Interviewer: The target is a Knr4/Smi1-like domain-containing protein from Actinomycetes.

Target sequence: MEKRNDHGVTDDEIIEALRSRVAAGRPTASTYSPELRVASPADLDDVEAGLGFKLPTLLGRIYLEVANGGVGPFLGILGLPPDGYVGDGGDLVADYHAGQDSAGWPDGEPPVPPKVLMLCDYGCAMWALLDCRYPEGRMWWWDQGSRYKLDVTLAQWLSAWLTDGTNILETADPLPDESWERS

Starting minibinder: MSREEELFEVYQRVSNEIERALEENDFEELIRIAERAANEEDPEIKKFKFKILDYHLKKHASR

Here is the predicted structure of the unmutated complex.
């Protein structure tokens, strides 16, 4: 099944462009190009079972068909355990659980609702977050403690990056309903 | 893509400069790093350099 975003780009086209970046040794913004491997279907299934929710379809395809993390804007998308790309706070699962741990926050209240992942590190505590409450995946921007729910899909974010390296999350207007940020 | 690579190069270079200056307690170098950021002509890069500086100083102070 082929799904187009607002710019006429399909999920298949995004996957192929990401694979081309990996093959060219340019999986991220870095000139460092480590050997990347895909996740196994069993590892993806185990991750989703442990999280208690499914990842957006496009993200699952990235892990299975492109790379188990280490691809994407700036520092790259976090990988799945046990063998995926790890950032400073661990892999996708470890970083999610740390962010949802009430003990790690002064108010005892995690800053984002369940099912919102720390997806891609932009450095300086800036992050692209992924809201998995939507099957297509919707983006938030995180900037040193400030969080912005956006009308940007996972596919749109990746399409913009693949086109010219633009991070559309930094310039997108936040959604006007402020109540969304507290749920 | 080349703009993103430019920002990534700035991130790596300025982070390394700040980290070295902090490790060596070289506060004159920290001031020079901040002065270079203030003199940056590209407003996006200027803003990013100050984010990098602020991030590393806060991280160091929490140790």
């Amino acid at each position: 099944m082929e799904k187009r975003n607002d710019h006429g780009v399909t999920d298949d086209e995004i996957i192929e462009a990401l694979r081309s970046r990996v093959a060219a040794g340019r999986p991220t913004a870095s000139t460092y190009s480590p050997e990347l491997r895909v996740a196994s279907p069993a590892d993806l299934d185990d991750v989703e079972a442990g999280l208690g929710f499914k990842l957006p379809t496009l993200l699952g395809r990235i892990y299975l068909e492109v790379a188990n993390g280490g691809v994407g804007p700036f520092l790259g998308i976090l990988g799945l355990p046990p063998d995926g790309y790890v950032g400073d706070g661990g892999d996708l699962v470890a970083d999610y659980h740390a962010g949802q741990d009430s003990a790690g926050w002064p108010d005892g209240e995690p800053p984002v609702p369940p099912k919102v992942l720390m997806l891609c590190d932009y450095g300086c505590a800036m992050w692209a977050l992924l809201d998995c409450r939507y099957p297509e995946g919707r983006m938030w921007w995180w900037d040193q403690g400030s969080r912005y729910k956006l009308d940007v899909t996972l596919a749109q974010w990746l399409s913009a990056w693949l086109t010219d390296g633009t991070n559309i999350l930094e310039t997108a207007d936040p959604l006007p309903d402020e109540s969304w940020e507290r749920s | 893509m080349s703009r993103e690579e430019e920002l990534f190069e700035v991130y790596q270079r300025v982070s390394n400069e700040i980290e070295r200056a902090l490790e060596e307690n070289d506060f004159e170098e920290l001031i020079r790093i901040a002065e270079r950021a203030a003199n940056e002509e590209d407003p996006e890069i200027k803003k990013f350099k100050f984010k990098i500086l602020d991030y590393h100083l806060k991280k160091h102070a929490s140790r």

Designer: All structures and binding changes here are computed predictions, unconfirmed by measurement.

Interviewer: What does I52V do to the binder?

Designer: Predicted binding is about the same, so the starting design remains the reference. On helix 3, valine rests against target C124 just as isoleucine does, although binder F48 loses contact with target F74.

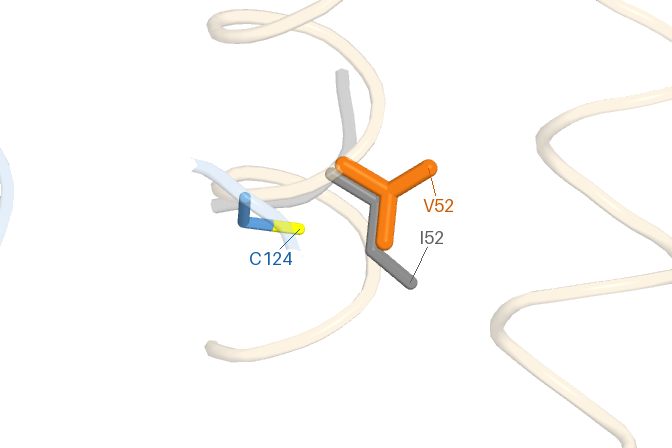
I52V beside target C124, with the old side chain gray, the new one orange and the target blue. These views use one predicted model apiece and draw its polar contacts as dashes; only those that persist from model to model count as bonds in the text.

Interviewer: How about E4D/F48V?

Designer: The calculation disfavors the pair. On helix 1, aspartate keeps glutamate's hydrogen bonds to target W161 and the F74 backbone. On helix 3, valine gives up phenylalanine's packing against target F74 and M126. That loss may be the cost, but the edits are not tested separately.

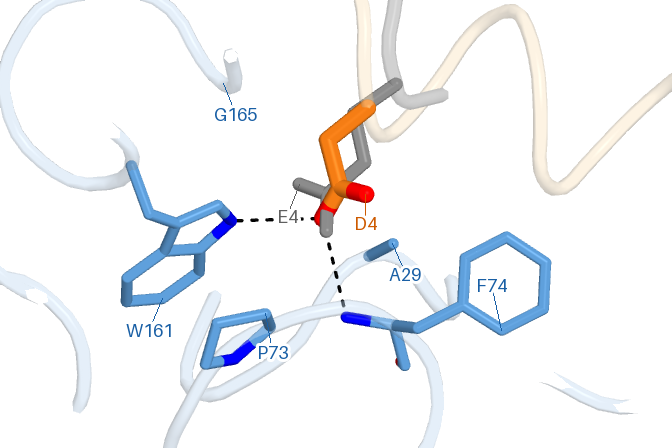
E4D with target A29, P73, F74, W161 and G165.

Interviewer: And F8L/Y55H?

Designer: It is a poorer predicted binder. Leucine still meets target A29, S30, F74 and L75, while histidine keeps target C124 but loses A125. Either smaller side chain might cover its patch less fully.

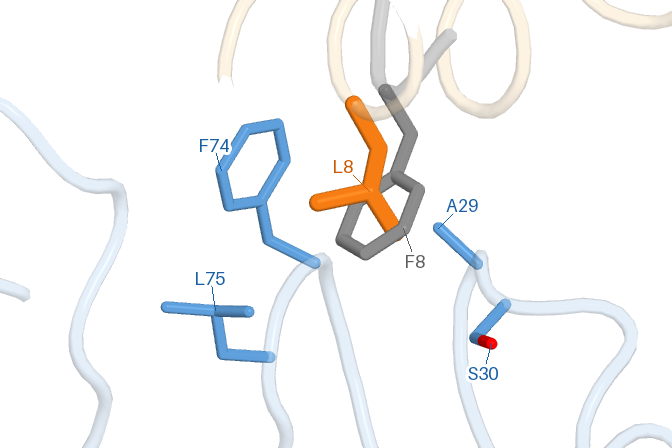
F8L with target A29, S30, F74 and L75.

Interviewer: What happens with M1E/Y11S?

Designer: It is predicted to impair binding severely. Binder position 1 makes no lasting contact either way. Y11 on helix 1 lies across target F74, G123 and C124, whereas serine reaches only F74, so the missing ring is the likelier cause.

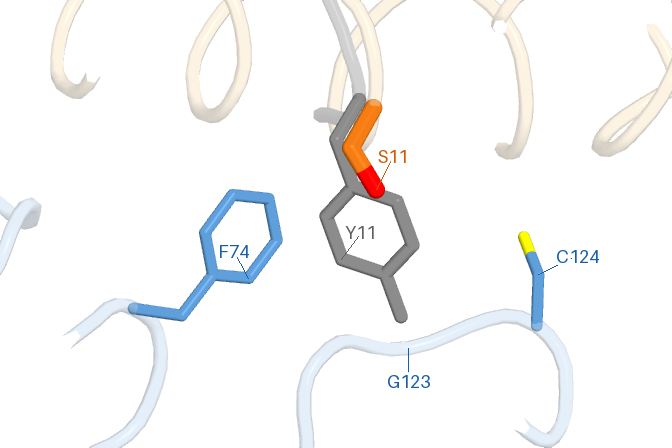
Y11S with target F74, G123 and C124.

Interviewer: How does L7D fare?

Designer: It is computed to be unfavorable. Both side chains only graze target F74. Binder F48 loses its contact with F74, but that also happens with I52V, so the contacts leave this unexplained. A charge beside a nonpolar patch may be costly.

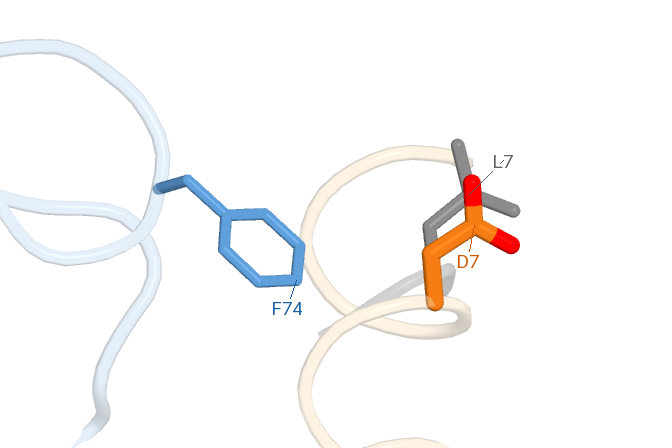
L7D beside target F74.

Interviewer: What about M1R/E4I?

Designer: The pair is predicted to diminish binding greatly. Binder position 1 again has no stable partner. Isoleucine finds packing against target P73, F74, W161 and G165, but its side chain cannot accept hydrogen bonds from W161 or the F74 backbone. Packing apparently cannot replace them.

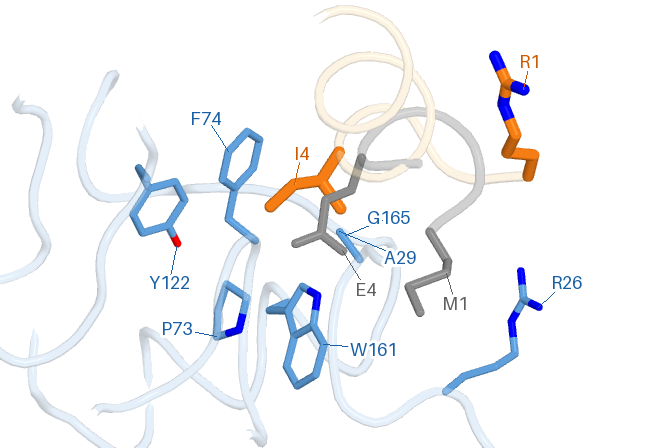
M1R/E4I with target residues including P73, F74, W161 and G165.

Interviewer: And D54N?

Designer: D54N is predicted to improve binding and becomes the reference. Aspartate on helix 3 only brushes target Q144, while asparagine hydrogen-bonds to it. The binder's K51 backbone also bonds to Q144, and its Y11 gains contact with target L75. A neutral amide can both donate and accept hydrogen bonds, and may sit more easily near the target's acidic D143.

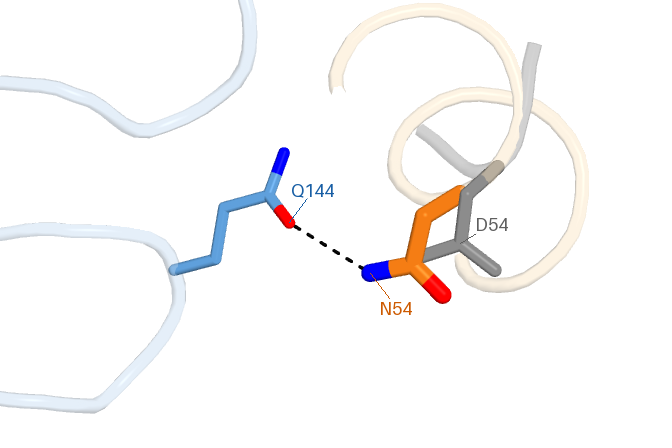
D54N beside target Q144.

Interviewer: What does Y11F/K51N do on that background?

Designer: It is strongly disfavored by the calculation. Without its hydroxyl, binder residue 11 keeps target F74 and G123 but loses L75 and C124. Asparagine at 51 touches target Q144 but gives up lysine's packing on M126 and salt bridge to D143. Binder K47 pairs with D143 instead, evidently without making up the difference. Either edit could be responsible.

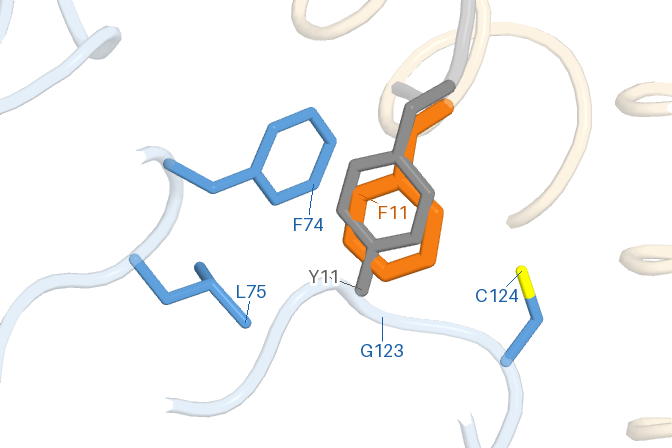
Y11F with target F74, L75, G123 and C124.

Interviewer: How about S2T/E4D?

Designer: This pair is predicted to boost binding, and joins D54N in the reference. Threonine in the binder's opening loop rests on target D164, where serine has no settled contact. Aspartate preserves glutamate's hydrogen bonds and adds packing against target F74 and G165.

Elsewhere, binder R3 forms a backbone-to-backbone hydrogen bond with target D164, binder E5 meets target A29, and binder K47 forms a salt bridge with target E170. The shorter acid may draw the start of helix 1 closer, though neither edit can take sole credit. The result does point toward F48V as the liability in E4D/F48V.

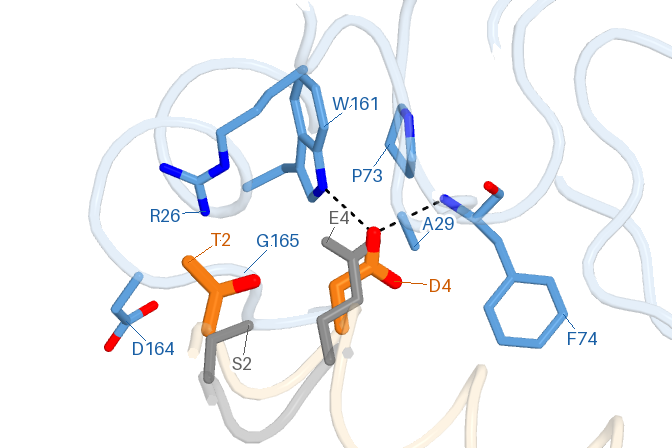
S2T/E4D with target residues including A29, F74, W161, D164 and G165.

Interviewer: What comes of D4A?

Designer: It gives a far poorer predicted binder. Alanine only skims target A29 and G165, with no hydrogen bond to F74 or W161. The bond from binder R3 to target D164 also disappears, suggesting that aspartate helps position the neighboring backbone.

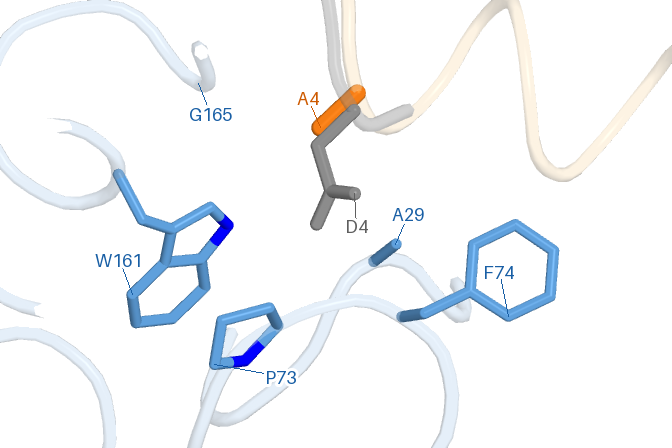
D4A with target A29, P73, F74, W161 and G165.

Interviewer: And D4Q?

Designer: That is computed to be highly unfavorable. Glutamine bonds to the target backbone at F74 and G165, but no longer hydrogen-bonds to W161, and binder R3 loses its bond too. A longer, neutral side chain seems unable to reproduce the acid's arrangement.

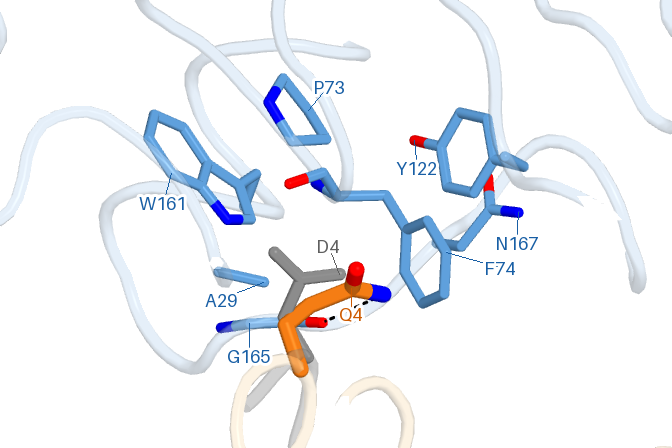
D4Q with target residues including F74, W161 and G165.

Interviewer: What about D4S?

Designer: It is predicted to diminish binding sharply. Serine retains the hydrogen bond to target W161 but loses the one to the F74 backbone, and binder R3 again loses its bond to target D164. A small hydroxyl appears to do only part of the carboxylate's job.

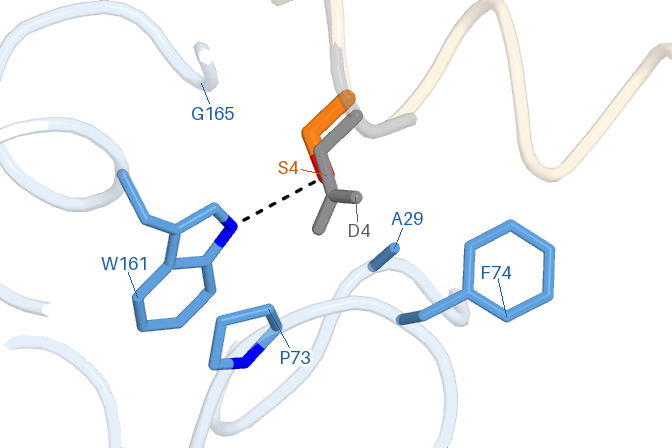
D4S with target A29, P73, F74, W161 and G165.

Interviewer: How does D4V fare?

Designer: The calculation heavily disfavors it. No reliable bound arrangement emerges, so there are no new contacts to interpret. Valine's side chain cannot hydrogen-bond, which fits the pattern with alanine and isoleucine.

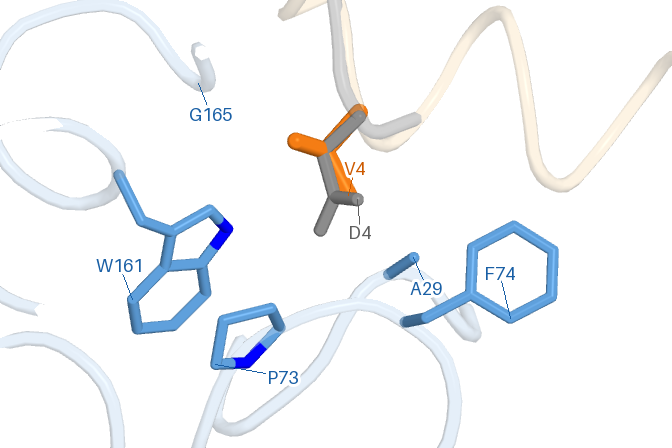
D4V with target A29, P73, F74, W161 and G165.

Interviewer: What happens with F8G/F48S?

Designer: It is a much poorer predicted binder, and its placement on the target is uncertain. In the reference, both rings press against target F74, with binder F8 also covering target A29, S30 and L75, and binder F48 reaching target M126. Removing them probably strips away central packing, and glycine may also loosen helix 1.

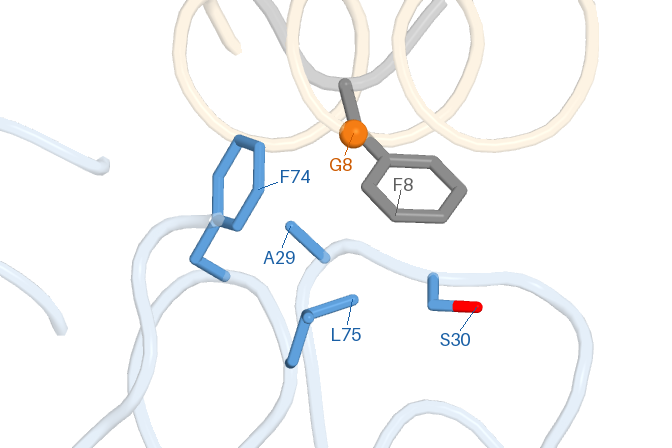
F8G with target A29, S30, F74 and L75.

Interviewer: And E5N/Y55G?

Designer: These edits are predicted to impair binding greatly. Asparagine stays against target A29 but lacks glutamate's salt bridge to R26. Glycine scarcely reaches the target where tyrosine covers C124 and A125. Binder N54 and K58 gain contacts with target Q144, while binder R3 loses its backbone bond. The missing charge, the missing ring or both could matter.

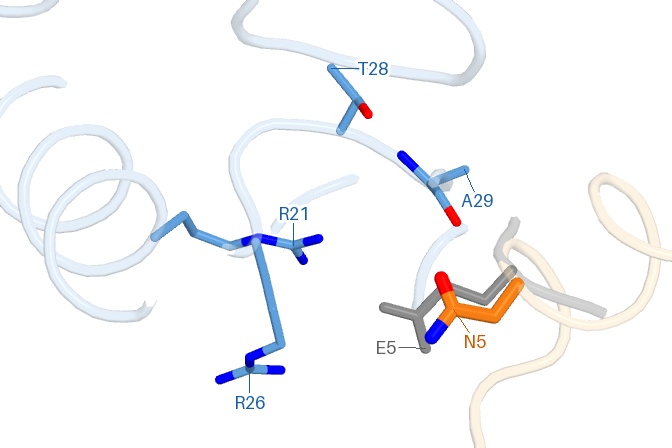
E5N with target R21, R26, T28 and A29.

Interviewer: What does L7E/F8L do?

Designer: It is computed to be unfavorable. Leucine at 8 keeps phenylalanine's neighbors, but position 7 goes from grazing target F74 to placing a negative charge near target E170. Binder K47 loses its salt bridge to E170, and binder R3 its backbone bond. Repulsion is plausible, though F8L may contribute.

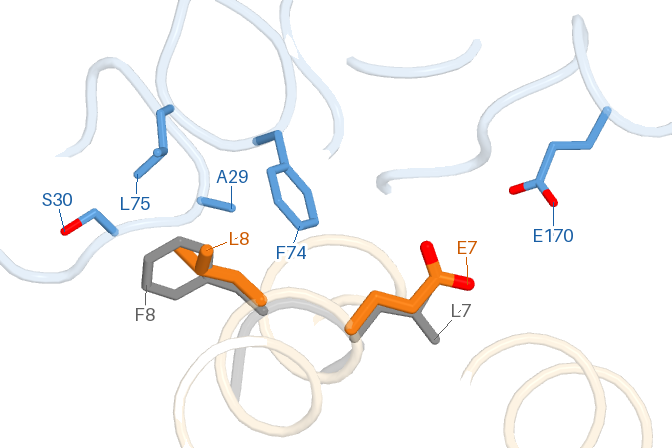
L7E/F8L with target A29, S30, F74, L75 and E170.

Interviewer: Which design comes out best overall?

Designer: The one carrying S2T/E4D/D54N. It is a better predicted binder than the start, with a confidently modelled interface.

Its sequence: MTRDEELFEVYQRVSNEIERALEENDFEELIRIAERAANEEDPEIKKFKFKILNYHLKKHASR

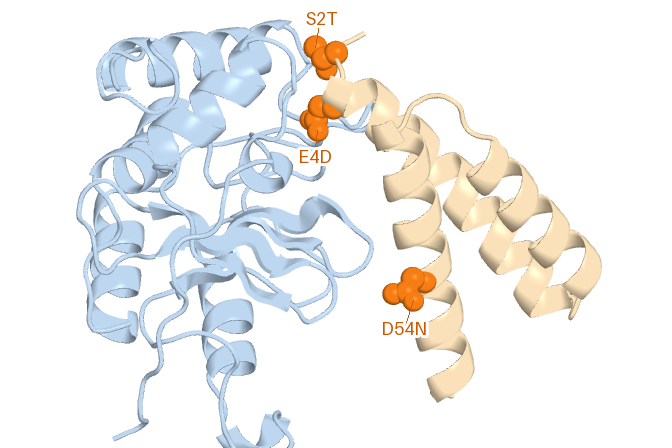
The whole final complex, with the target pale blue, the binder pale orange and the S2T/E4D/D54N side chains as orange spheres.

Interviewer: So what does this target want from a binder?

Designer: The predictions favor an acid at binder position 4, accepting hydrogen bonds from target W161 and the F74 backbone. The preferred version is aspartate together with threonine at 2. They also favor aromatic side chains at binder positions 8, 11, 48 and 55, covering the target surface around F74, C124 and M126, although that evidence comes from paired edits. Binder position 52 accepts isoleucine or valine.

Around that core, the favored design pairs binder N54 with target Q144, and binder E5, K47 and K51 with the oppositely charged target R26, E170 and D143, respectively. The predictions argue against neutral replacements at binder position 4, acids at 7, and combinations that trim the aromatic side chains or remove those salt bridges.